# Fitting a nanobody to ribulose-phosphate 3-epimerase

How does a binder grip a surface where greasy side chains lie among charged ones and stretches of exposed backbone? Covering the nonpolar parts is favorable, but any polar group buried along the way needs a partner to replace its water. That was the problem posed by this site on ribulose-phosphate 3-epimerase.

Here was the target: MLIAPSMLSSDFSTLGEETARMERAGADWIHLDVMDAHFVPNLTFGAPIVGAIRPYTKLPFDVHLMISEPLRYVDDFLKAGADIISFHLEAESSVHETIRAIRAGGAKPAVALKPKTPVEAVLPFLDDLDMVLVMTVEPGFGGQSFMAPMMDKVRTLKAHGAFVEVDGGINPQTAVAAKEAGVDVCVAGTSVFHAPDAAKAIATLREGKGVVL

And here was the starting nanobody: QVQLVESGGGLVQAGGSLRLSCAASRRGSMIIYTAWFRQAPGKEREFVAKIETLSGSATYGDSVKGRFTISRDKGKNTVYLQMDSLKPEDTAVYYCAAANSVDAGDSEEDFAYWGQGTQVTVSS

Predicted starting complex, target first:
Amino acid sequence: MLIAPSMLSSDFSTLGEETARMERAGADWIHLDVMDAHFVPNLTFGAPIVGAIRPYTKLPFDVHLMISEPLRYVDDFLKAGADIISFHLEAESSVHETIRAIRAGGAKPAVALKPKTPVEAVLPFLDDLDMVLVMTVEPGFGGQSFMAPMMDKVRTLKAHGAFVEVDGGINPQTAVAAKEAGVDVCVAGTSVFHAPDAAKAIATLREGKGVVL
Amino acid sequence: QVQLVESGGGLVQAGGSLRLSCAASRRGSMIIYTAWFRQAPGKEREFVAKIETLSGSATYGDSVKGRFTISRDKGKNTVYLQMDSLKPEDTAVYYCAAANSVDAGDSEEDFAYWGQGTQVTVSS
């Protein structure tokens, strides 16, 4: 199981050094949450910030677009060095056109699902996608607990041969449930960045046994 | 679901060069590693090289290190094996393989997807 630290939980005043620190700690991907204050009730950062931190690591950039019109901005994130771009099925852009734009730019297209969006809605697109991101919390809201029922979506997607990422409420205990469901990638924020030892925190999550190292 | 197609095999003189290509289908799976294996007649399948497709990080088998170079073209979803200083003992069927797990090592059982292979023959 891969671990992708969410840079939202990092110290933004030293974002480049925080990114390099995650690579040294044994992270697999760097997860970058983009919010536009319209699709979700928060505003984070855009392509200029992604581009500014690109030189600090060789790790894949896993860009998560929580924005109303992802198709309009795909090219900016491609130029910034995104390796994987996920956009929401619930967003206003054409799914097929957005997938084509991401792939034409050399990145891997993925679709994200909010908790209330049924998994069946993404099934027609699976042949054109490299990954599905199952949200285990409502996007754009802090302080939420992992929604264990979302693991039923993961099991359905894995039965179709999909590669599956989960994001929201990942800790040593919830990583067990994710691993048992067949999750390929866990996005983790405070459980990594606020741990005394980020490398041990990442290793604990990757093993998915619930044992704090 | 993932389909791999090798190309670029053929007959080459010892000391010569050859470039193999592995094209992956874009149908519904993340590929973490792409690797080359080879099988000479009457021998077990042998690891040649692997690349992490997103980072470009490469690993080589001892028998080919310094002579072979694995690379990728992210835009074309294609992996290449540049084979230089070829020897008669490099004669084999070369297989492209793919894994969707970070835990994939250098063993053939770590790879879930396989191409049909391409013949490389090195004459003395």
């Amino acid at each position: 199981m891969l671990i992708a630290p969410s840079m939202l939980s990092s110290d933004f005043s030293t974002l480049g050094e925080e990114t390099a620190r995650m690579e040294r700690a044994g992270a697999d991907w760097i997860h970058l949450d983009v919010m536009d204050a319209h699709f979700v009730p928060n505003l984070t950062f855009g392509a200029p910030i992604v581009g500014a931190i690109r030189p600090y690591t060789k790790l894949p950039f896993d860009v998560h677009l929580m924005i109303s019109e992802p198709l309009r901005y795909v090219d900016d994130f491609l130029k910034a060095g995104a390796d994987i771009i996920s956009f929401h099925l619930e967003a206003e852009s054409s799914v097929h056109e957005t997938i084509r734009a991401i792939r034409a730019g050399g990145a891997k297209p993925a679709v994200a699902l909010k908790p209330k969006t049924p998994v069946e809605a993404v099934l027609p697109f699976l042949d054109d996608l490299d990954m599905v991101l199952v949200m285990t919390v409502e996007p754009g809201f802090g302080g939420q607990s992992f929604m264990a029922p979302m693991m039923d979506k993961v099991r359905t997607l894995k039965a179709h041969g999909a590669f599956v990422e989960v994001d929201g409420g990942i800790n040593p205990q919830t990583a067990v449930a994710a691993k048992e469901a067949g999750v390929d990638v866990c996005v983790a924020g405070t459980s990594v960045f606020h741990a005394p030892d980020a490398a041990k925190a990442i290793a604990t999550l990757r093993e998915g046994k619930g044992v704090v190292l | 679901q993932v389909q791999l197609v090798e190309s670029g095999g053929g007959l080459v003189q010892a000391g010569g060069s050859l470039r193999l290509s592995c094209a992956a289908s874009r149908r519904g799976s993340m590929i973490i590693y792409t690797a080359w294996f080879r099988q000479a007649p009457g021998k077990e399948r042998e690891f040649v090289a692997k690349i992490e497709t997103l980072s470009g990080s490469a690993t080589y088998g001892d028998s080919v290190k310094g002579r072979f170079t694995i690379s990728r073209d992210k835009g074309k979803n294609t992996v290449y094996l540049q084979m230089d200083s070829l020897k008669p003992e490099d004669t084999a069927v070369y297989y492209c393989a793919a894994a969707n797990s970070v835990d994939a090592g250098d063993s053939e059982e770590d790879f879930a997807y396989w191409g049909q292979g391409t013949q490389v023959t090195v004459s003395s």

All the structures and binding outcomes that follow came from computational prediction, and none was measured. Residues are numbered sequentially along each chain, without an antibody scheme.

At the start, the nanobody's CDR1 laid Met30 and Ile32 against the target, and its Gly28 made a backbone hydrogen bond with target Asp127. Leu54 in CDR2 sat on a largely nonpolar patch, Val102 in CDR3 rested on target Leu2, and framework Lys74 formed a salt bridge with target Asp83. Each mutant was compared with the parent sequence, meaning the best design up to that point.

## R27S

Arg27, in the binder's CDR1, only grazed target Asp127. After R27S, the binder showed a predicted loss in affinity relative to the parent sequence. The mutant could not be placed confidently, so there were no new contacts to inspect. Attraction to the aspartate may have mattered more than the light contact suggested, and the arginine stayed.

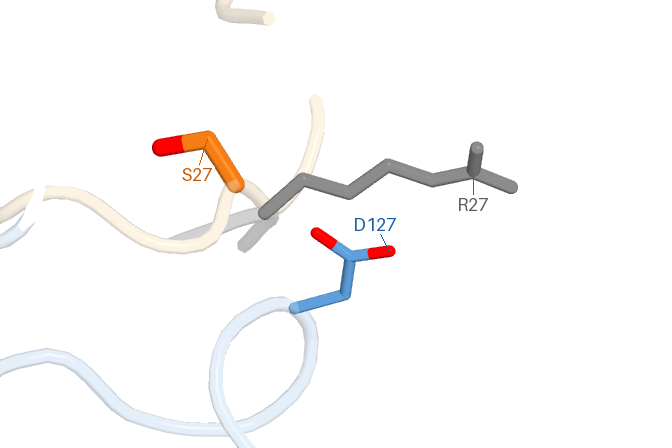
The R27S swap beside target Asp127, with the old side chain in gray, the new one in orange and the target's residues in blue. Here and below, any dashes link polar atoms that lie close in one sampled model; the text follows the consensus of the predictions, so the two can differ.

## T53D and S55N

In CDR2, Thr53 brushed target Lys108, and Ser55 brushed target Lys58. The mutant carrying T53D and S55N was predicted to bind more strongly than the parent sequence. Its Asp53 formed a salt bridge with target Lys108, while its Asn55 found no lasting partner. The charge pair was the likelier cause, although the swaps came together. Both were carried forward.

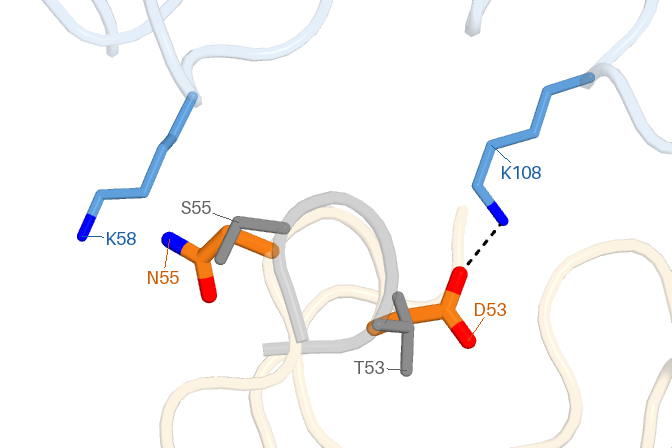
T53D and S55N, with target Lys58 and Lys108.

## D103E

Asp103, in CDR3, had no stable contact with the target. With D103E, modelled binding held steady. The longer glutamate just reached target Met1, apparently too lightly to matter, and the swap was not kept.

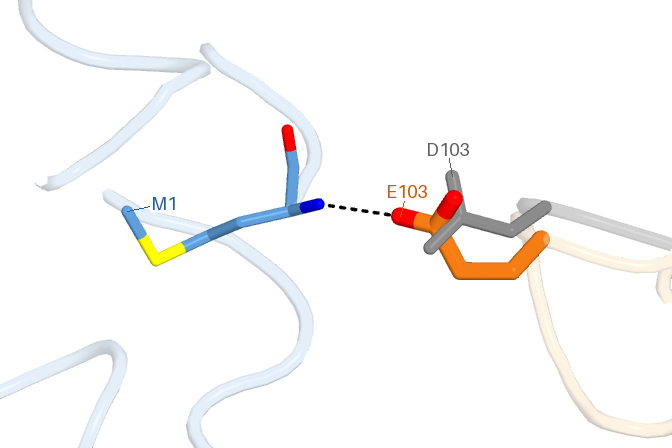
D103E, with target Met1.

## I32V

Binder Ile32 leaned on Phe163, in a target strand. Following I32V, predicted binding was enhanced, and this mutant became the parent sequence. Valine leaned on the same ring, so the contacts did not explain the gain. Perhaps a side chain one carbon smaller fitted more comfortably.

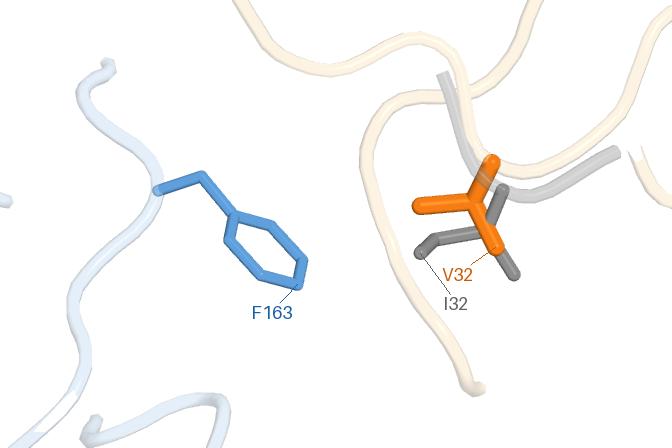
I32V, with target Phe163.

## E52D and D103Y

Glu52 in CDR2 had no regular target partner, and binder Asp103 now skimmed target Met1. After E52D and D103Y, the binder showed a large loss in computed affinity, and both swaps were discarded. Yet the tyrosine lay against Met1 and hydrogen-bonded to its backbone. The cost could have come from its bulk, the lost charge or the shortening of residue 52, and this pair could not tell us which.

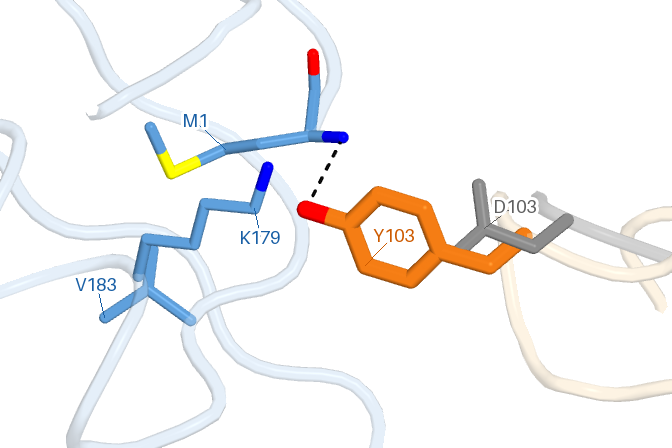
D103Y, with target Met1, Lys179 and Val183.

## L54H

Binder Leu54 nestled among target Trp29, Pro60, Ile84 and Lys108. The L54H mutant was expected to bind far more weakly than the parent sequence, and no reliable pose emerged. A flat, polar imidazole probably made a poor substitute for leucine on this greasy patch, so leucine remained.

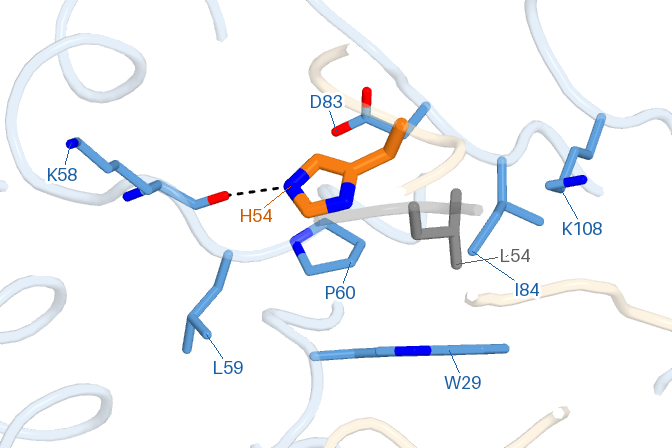
L54H, with target residues including Trp29, Pro60, Ile84 and Lys108.

## D103E in the Val32 background

D103E came up again, now in a parent sequence whose Asp103 lightly touched target Met1. Binding stayed level, according to the model. The glutamate hydrogen-bonded to the backbone of Met1, while binder Met30 lost its contact with target Met131. Those changes may have offset each other, and the swap was left behind.

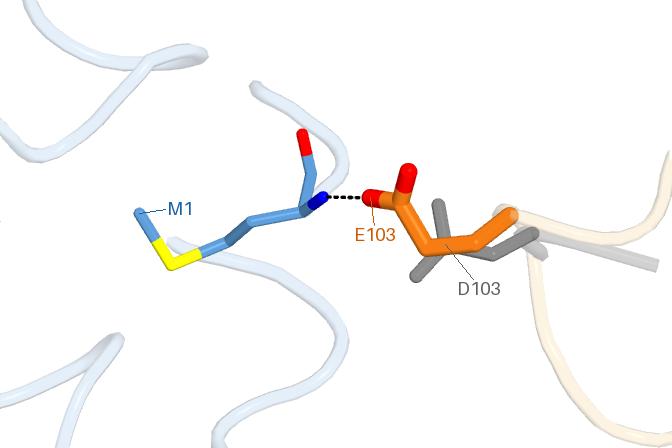
D103E, shown next to target Met1.

## R26N and M30N

In CDR1, Arg26 made no persistent contact. Met30, by contrast, pressed against target Lys108, Asp130, Met131 and Phe163, and shared a backbone hydrogen bond with that aspartate. Following R26N and M30N, predicted binding was sharply reduced, and neither swap survived. The mutant's placement was uncertain. Trading a long, nonpolar methionine for a short amide was the obvious suspect, but losing the arginine could have contributed.

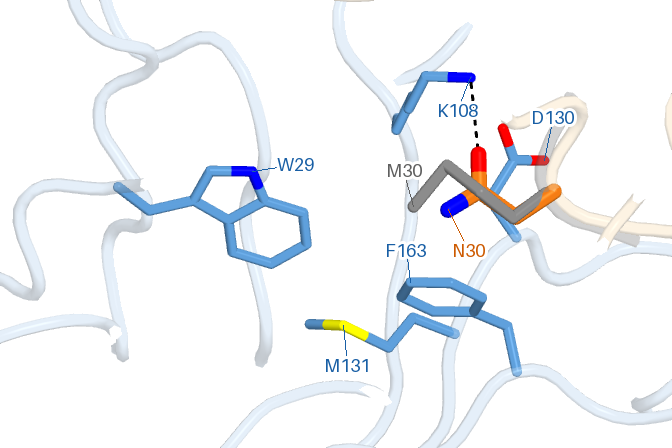
M30N, with target Trp29, Lys108, Asp130, Met131 and Phe163.

## S29T

Ser29, in CDR1, sat loosely against target loop residues Leu129, Asp130 and Gly161. After S29T, the binder showed a predicted gain in affinity, giving us a new parent sequence. Its Thr29 made a backbone-to-backbone hydrogen bond with target Leu129 and also bonded to the backbone of Gly161. Next door, binder Gly28 gained a backbone bond with target Leu126. A side chain larger than serine may have helped seat this loop against the target's main chain.

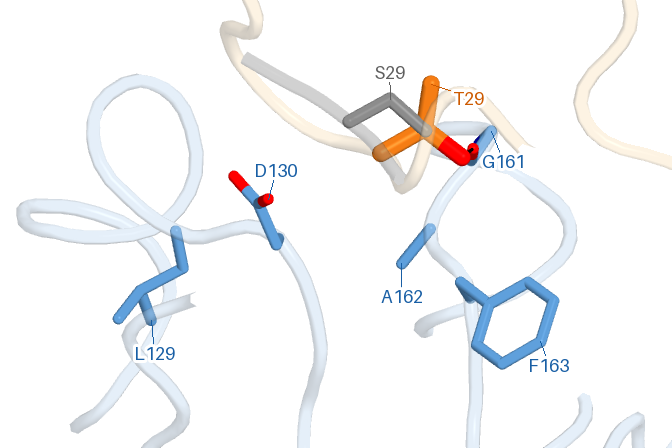
S29T, with target Leu129, Asp130, Gly161, Ala162 and Phe163.

## N100Q and D103E

In CDR3, Asn100 made glancing contact with target Gly161 and Phe163, while Asp103 had no consistent partner. The mutant with N100Q and D103E was predicted to bind much more weakly than the parent sequence and was dropped. Its Gln100 hydrogen-bonded to the backbone of target Gly161, and its Glu103 grazed target Met1. Neither contact explained the loss, but the earlier tolerance of D103E pointed toward N100Q.

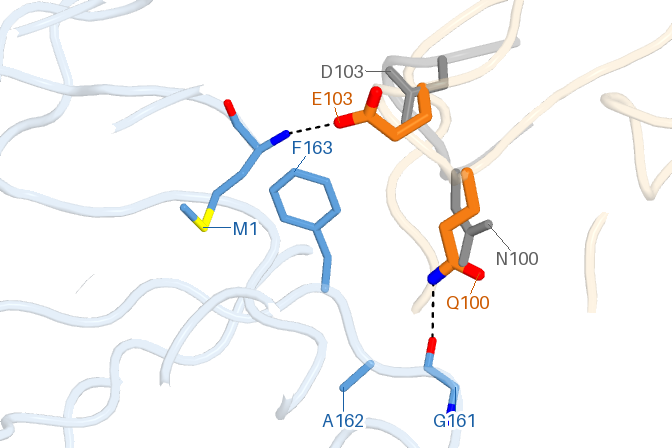
N100Q and D103E, with target Met1, Gly161, Ala162 and Phe163.

## D103E in the Thr29 background

Next came D103E alone, again replacing a binder aspartate with no firm contact. Computed binding held steady. The glutamate merely brushed target Met1, suggesting that either acid suited this peripheral position, and the parent sequence stood.

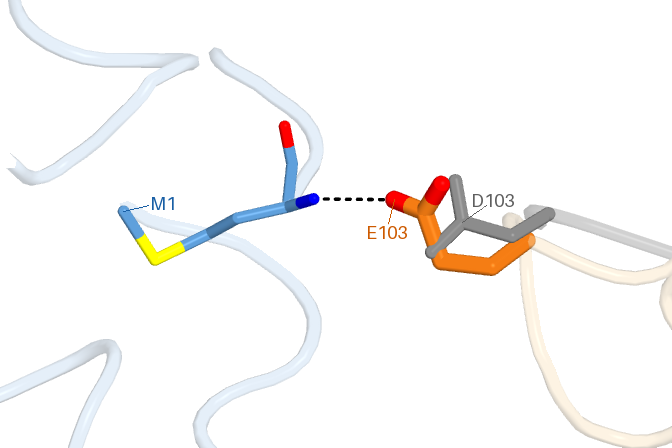
The D103E swap and target Met1.

## N100Q

And what of binder Asn100 by itself, with its light touch on target Gly161 and Phe163? Following N100Q, modelled binding was greatly reduced, so asparagine stayed. This swap alone was enough for a large loss, even though glutamine hydrogen-bonded to the backbones of target Gly161 and Ala162. Accommodating the extra methylene may have strained CDR3, though the contacts did not show that.

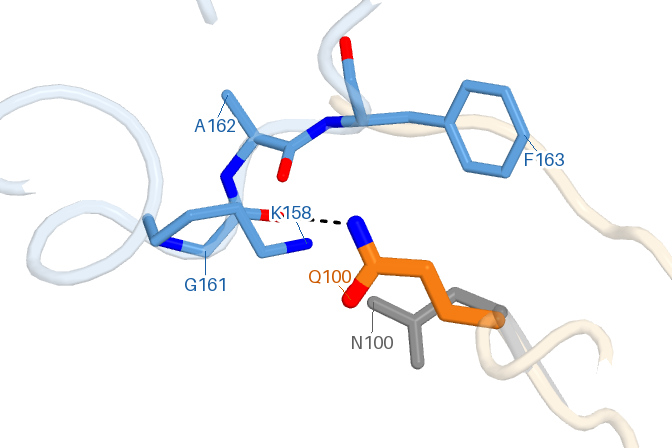
N100Q, with target Lys158, Gly161, Ala162 and Phe163.

## T29S and E52D

Binder Thr29 bonded to the backbones of target Leu129 and Gly161, while binder Glu52 still lacked a stable contact. After T29S and E52D, the binder showed a predicted loss in affinity, and the pair was set aside. Serine returned to its loose contacts, the bond from binder Gly28 to target Leu126 vanished, and binder Leu54 came away from target Ile84. Undoing S29T plausibly accounted for the loss, leaving the share of E52D unknown.

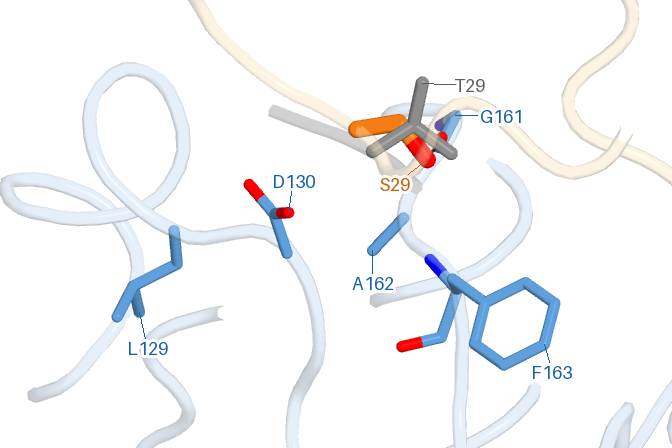
T29S, with target Leu129, Asp130, Gly161, Ala162 and Phe163.

## L54D

L54D replaced the binder leucine that rested on target Trp29, Pro60, Ile84 and Lys108. Binding dropped steeply, according to the model, and no trustworthy pose was found. Even with a lysine nearby, stripping water from a carboxylate on this patch was probably too costly. Leucine was retained.

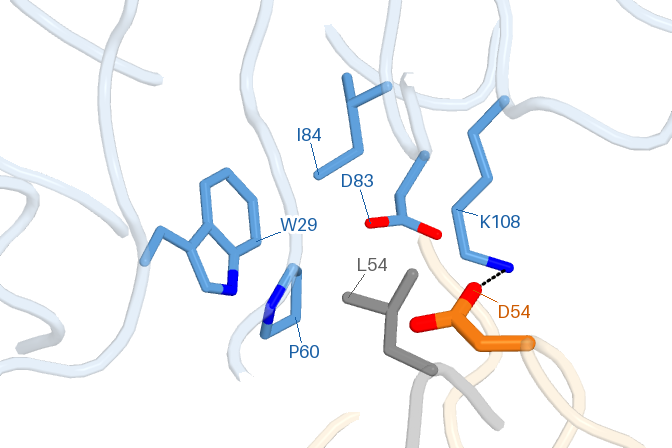
L54D, with target Trp29, Pro60, Asp83, Ile84 and Lys108.

## T29K

Binder Thr29, with its bonds to target Leu129 and Gly161, next became lysine. Following T29K, predicted binding was essentially unaltered, and threonine stayed. The lysine bonded to the backbone of target His160 instead, while binder Gly28 lost its bond to target Leu126 and binder Met30 left target Trp29. The new bond may have compensated, suggesting more than one way to engage this backbone.

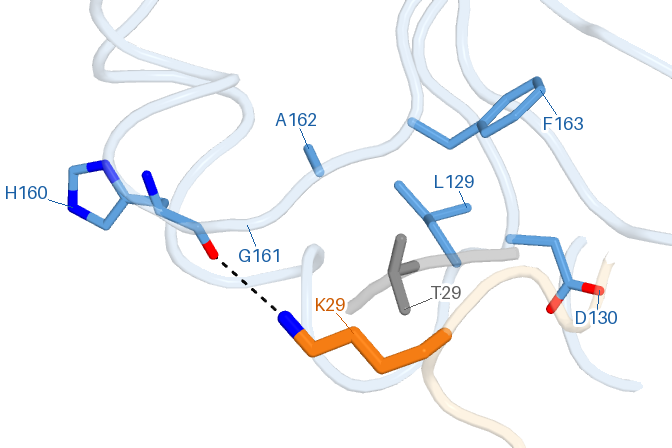
T29K, with target residues including Leu129, His160 and Gly161.

## L54V

L54V shortened the binder side chain spanning target Trp29, Pro60, Ile84 and Lys108. After this swap, the binder showed a large loss in predicted affinity, and the parent sequence was kept. Valine still reached Pro60 and Lys108, but missed Trp29 and Ile84. Apparently the patch needed leucine's reach as well as its nonpolar character.

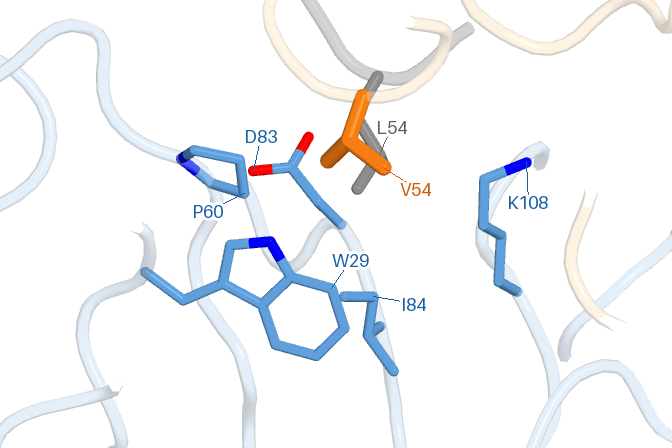
L54V, with target Trp29, Pro60, Asp83, Ile84 and Lys108.

## N55S and A112P

Neither Asn55 in CDR2 nor Ala112 in CDR3 had a lasting target contact. The mutant with N55S and A112P was expected to bind on par with the parent sequence and was not adopted. The new residues found no steady partners either. Restoring Ser55 at no evident cost supported binder Asp53 as the source of the earlier gain, although the proline clouded that comparison.

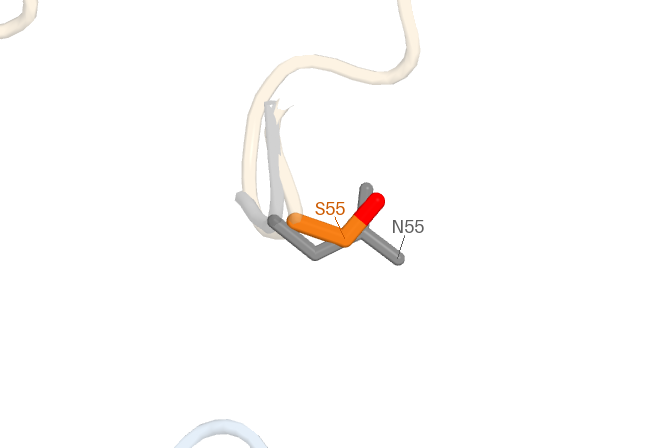
N55S, with no target residue near enough to be drawn.

## What this target wanted from a binder

The best design carried S29T, I32V, T53D and S55N: QVQLVESGGGLVQAGGSLRLSCAASRRGTMIVYTAWFRQAPGKEREFVAKIEDLNGSATYGDSVKGRFTISRDKGKNTVYLQMDSLKPEDTAVYYCAAANSVDAGDSEEDFAYWGQGTQVTVSS

Its predicted binding was far better than that of the starting nanobody, and its interface was modelled with moderate confidence.

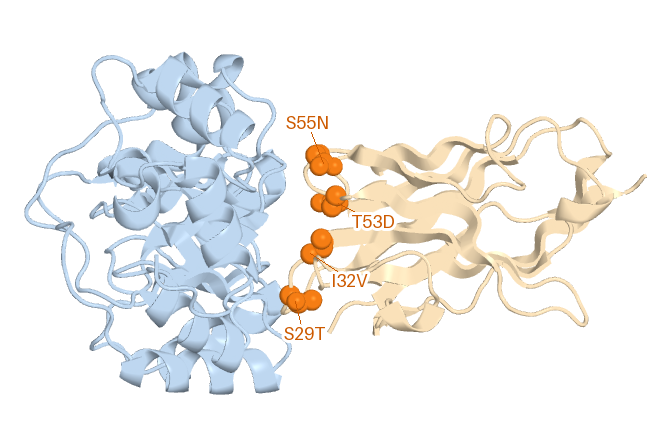
The whole final complex, with the target in pale blue, the binder in pale orange and the side chains that differ from the start as orange spheres.

The predictions favored a nonpolar core of well-matched side chains. Binder Leu54 covered the patch around target Trp29 and Ile84, and binder Met30 lay among target Trp29, Lys108, Asp130, Met131 and Phe163. Valine was preferred to isoleucine at binder position 32, while Val102, never varied, rested on target Leu2.

Around that core, they favored hydrogen bonds from binder Gly28 and Thr29 to the target's backbone, with lysine a comparable choice at 29. They also favored keeping binder Arg27 and, most likely, an aspartate at 53 facing target Lys108. Binder position 103 accepted either acid.

They disfavored a polar, charged or shorter residue at binder position 54, serine at 27 or 29, and glutamine at 100. R26N, M30N, E52D and D103Y appeared only in double mutants that lost ground, so their individual costs remained open. Above all, an added hydrogen bond was no guarantee of stronger predicted binding, and one carbon more or less could matter a great deal.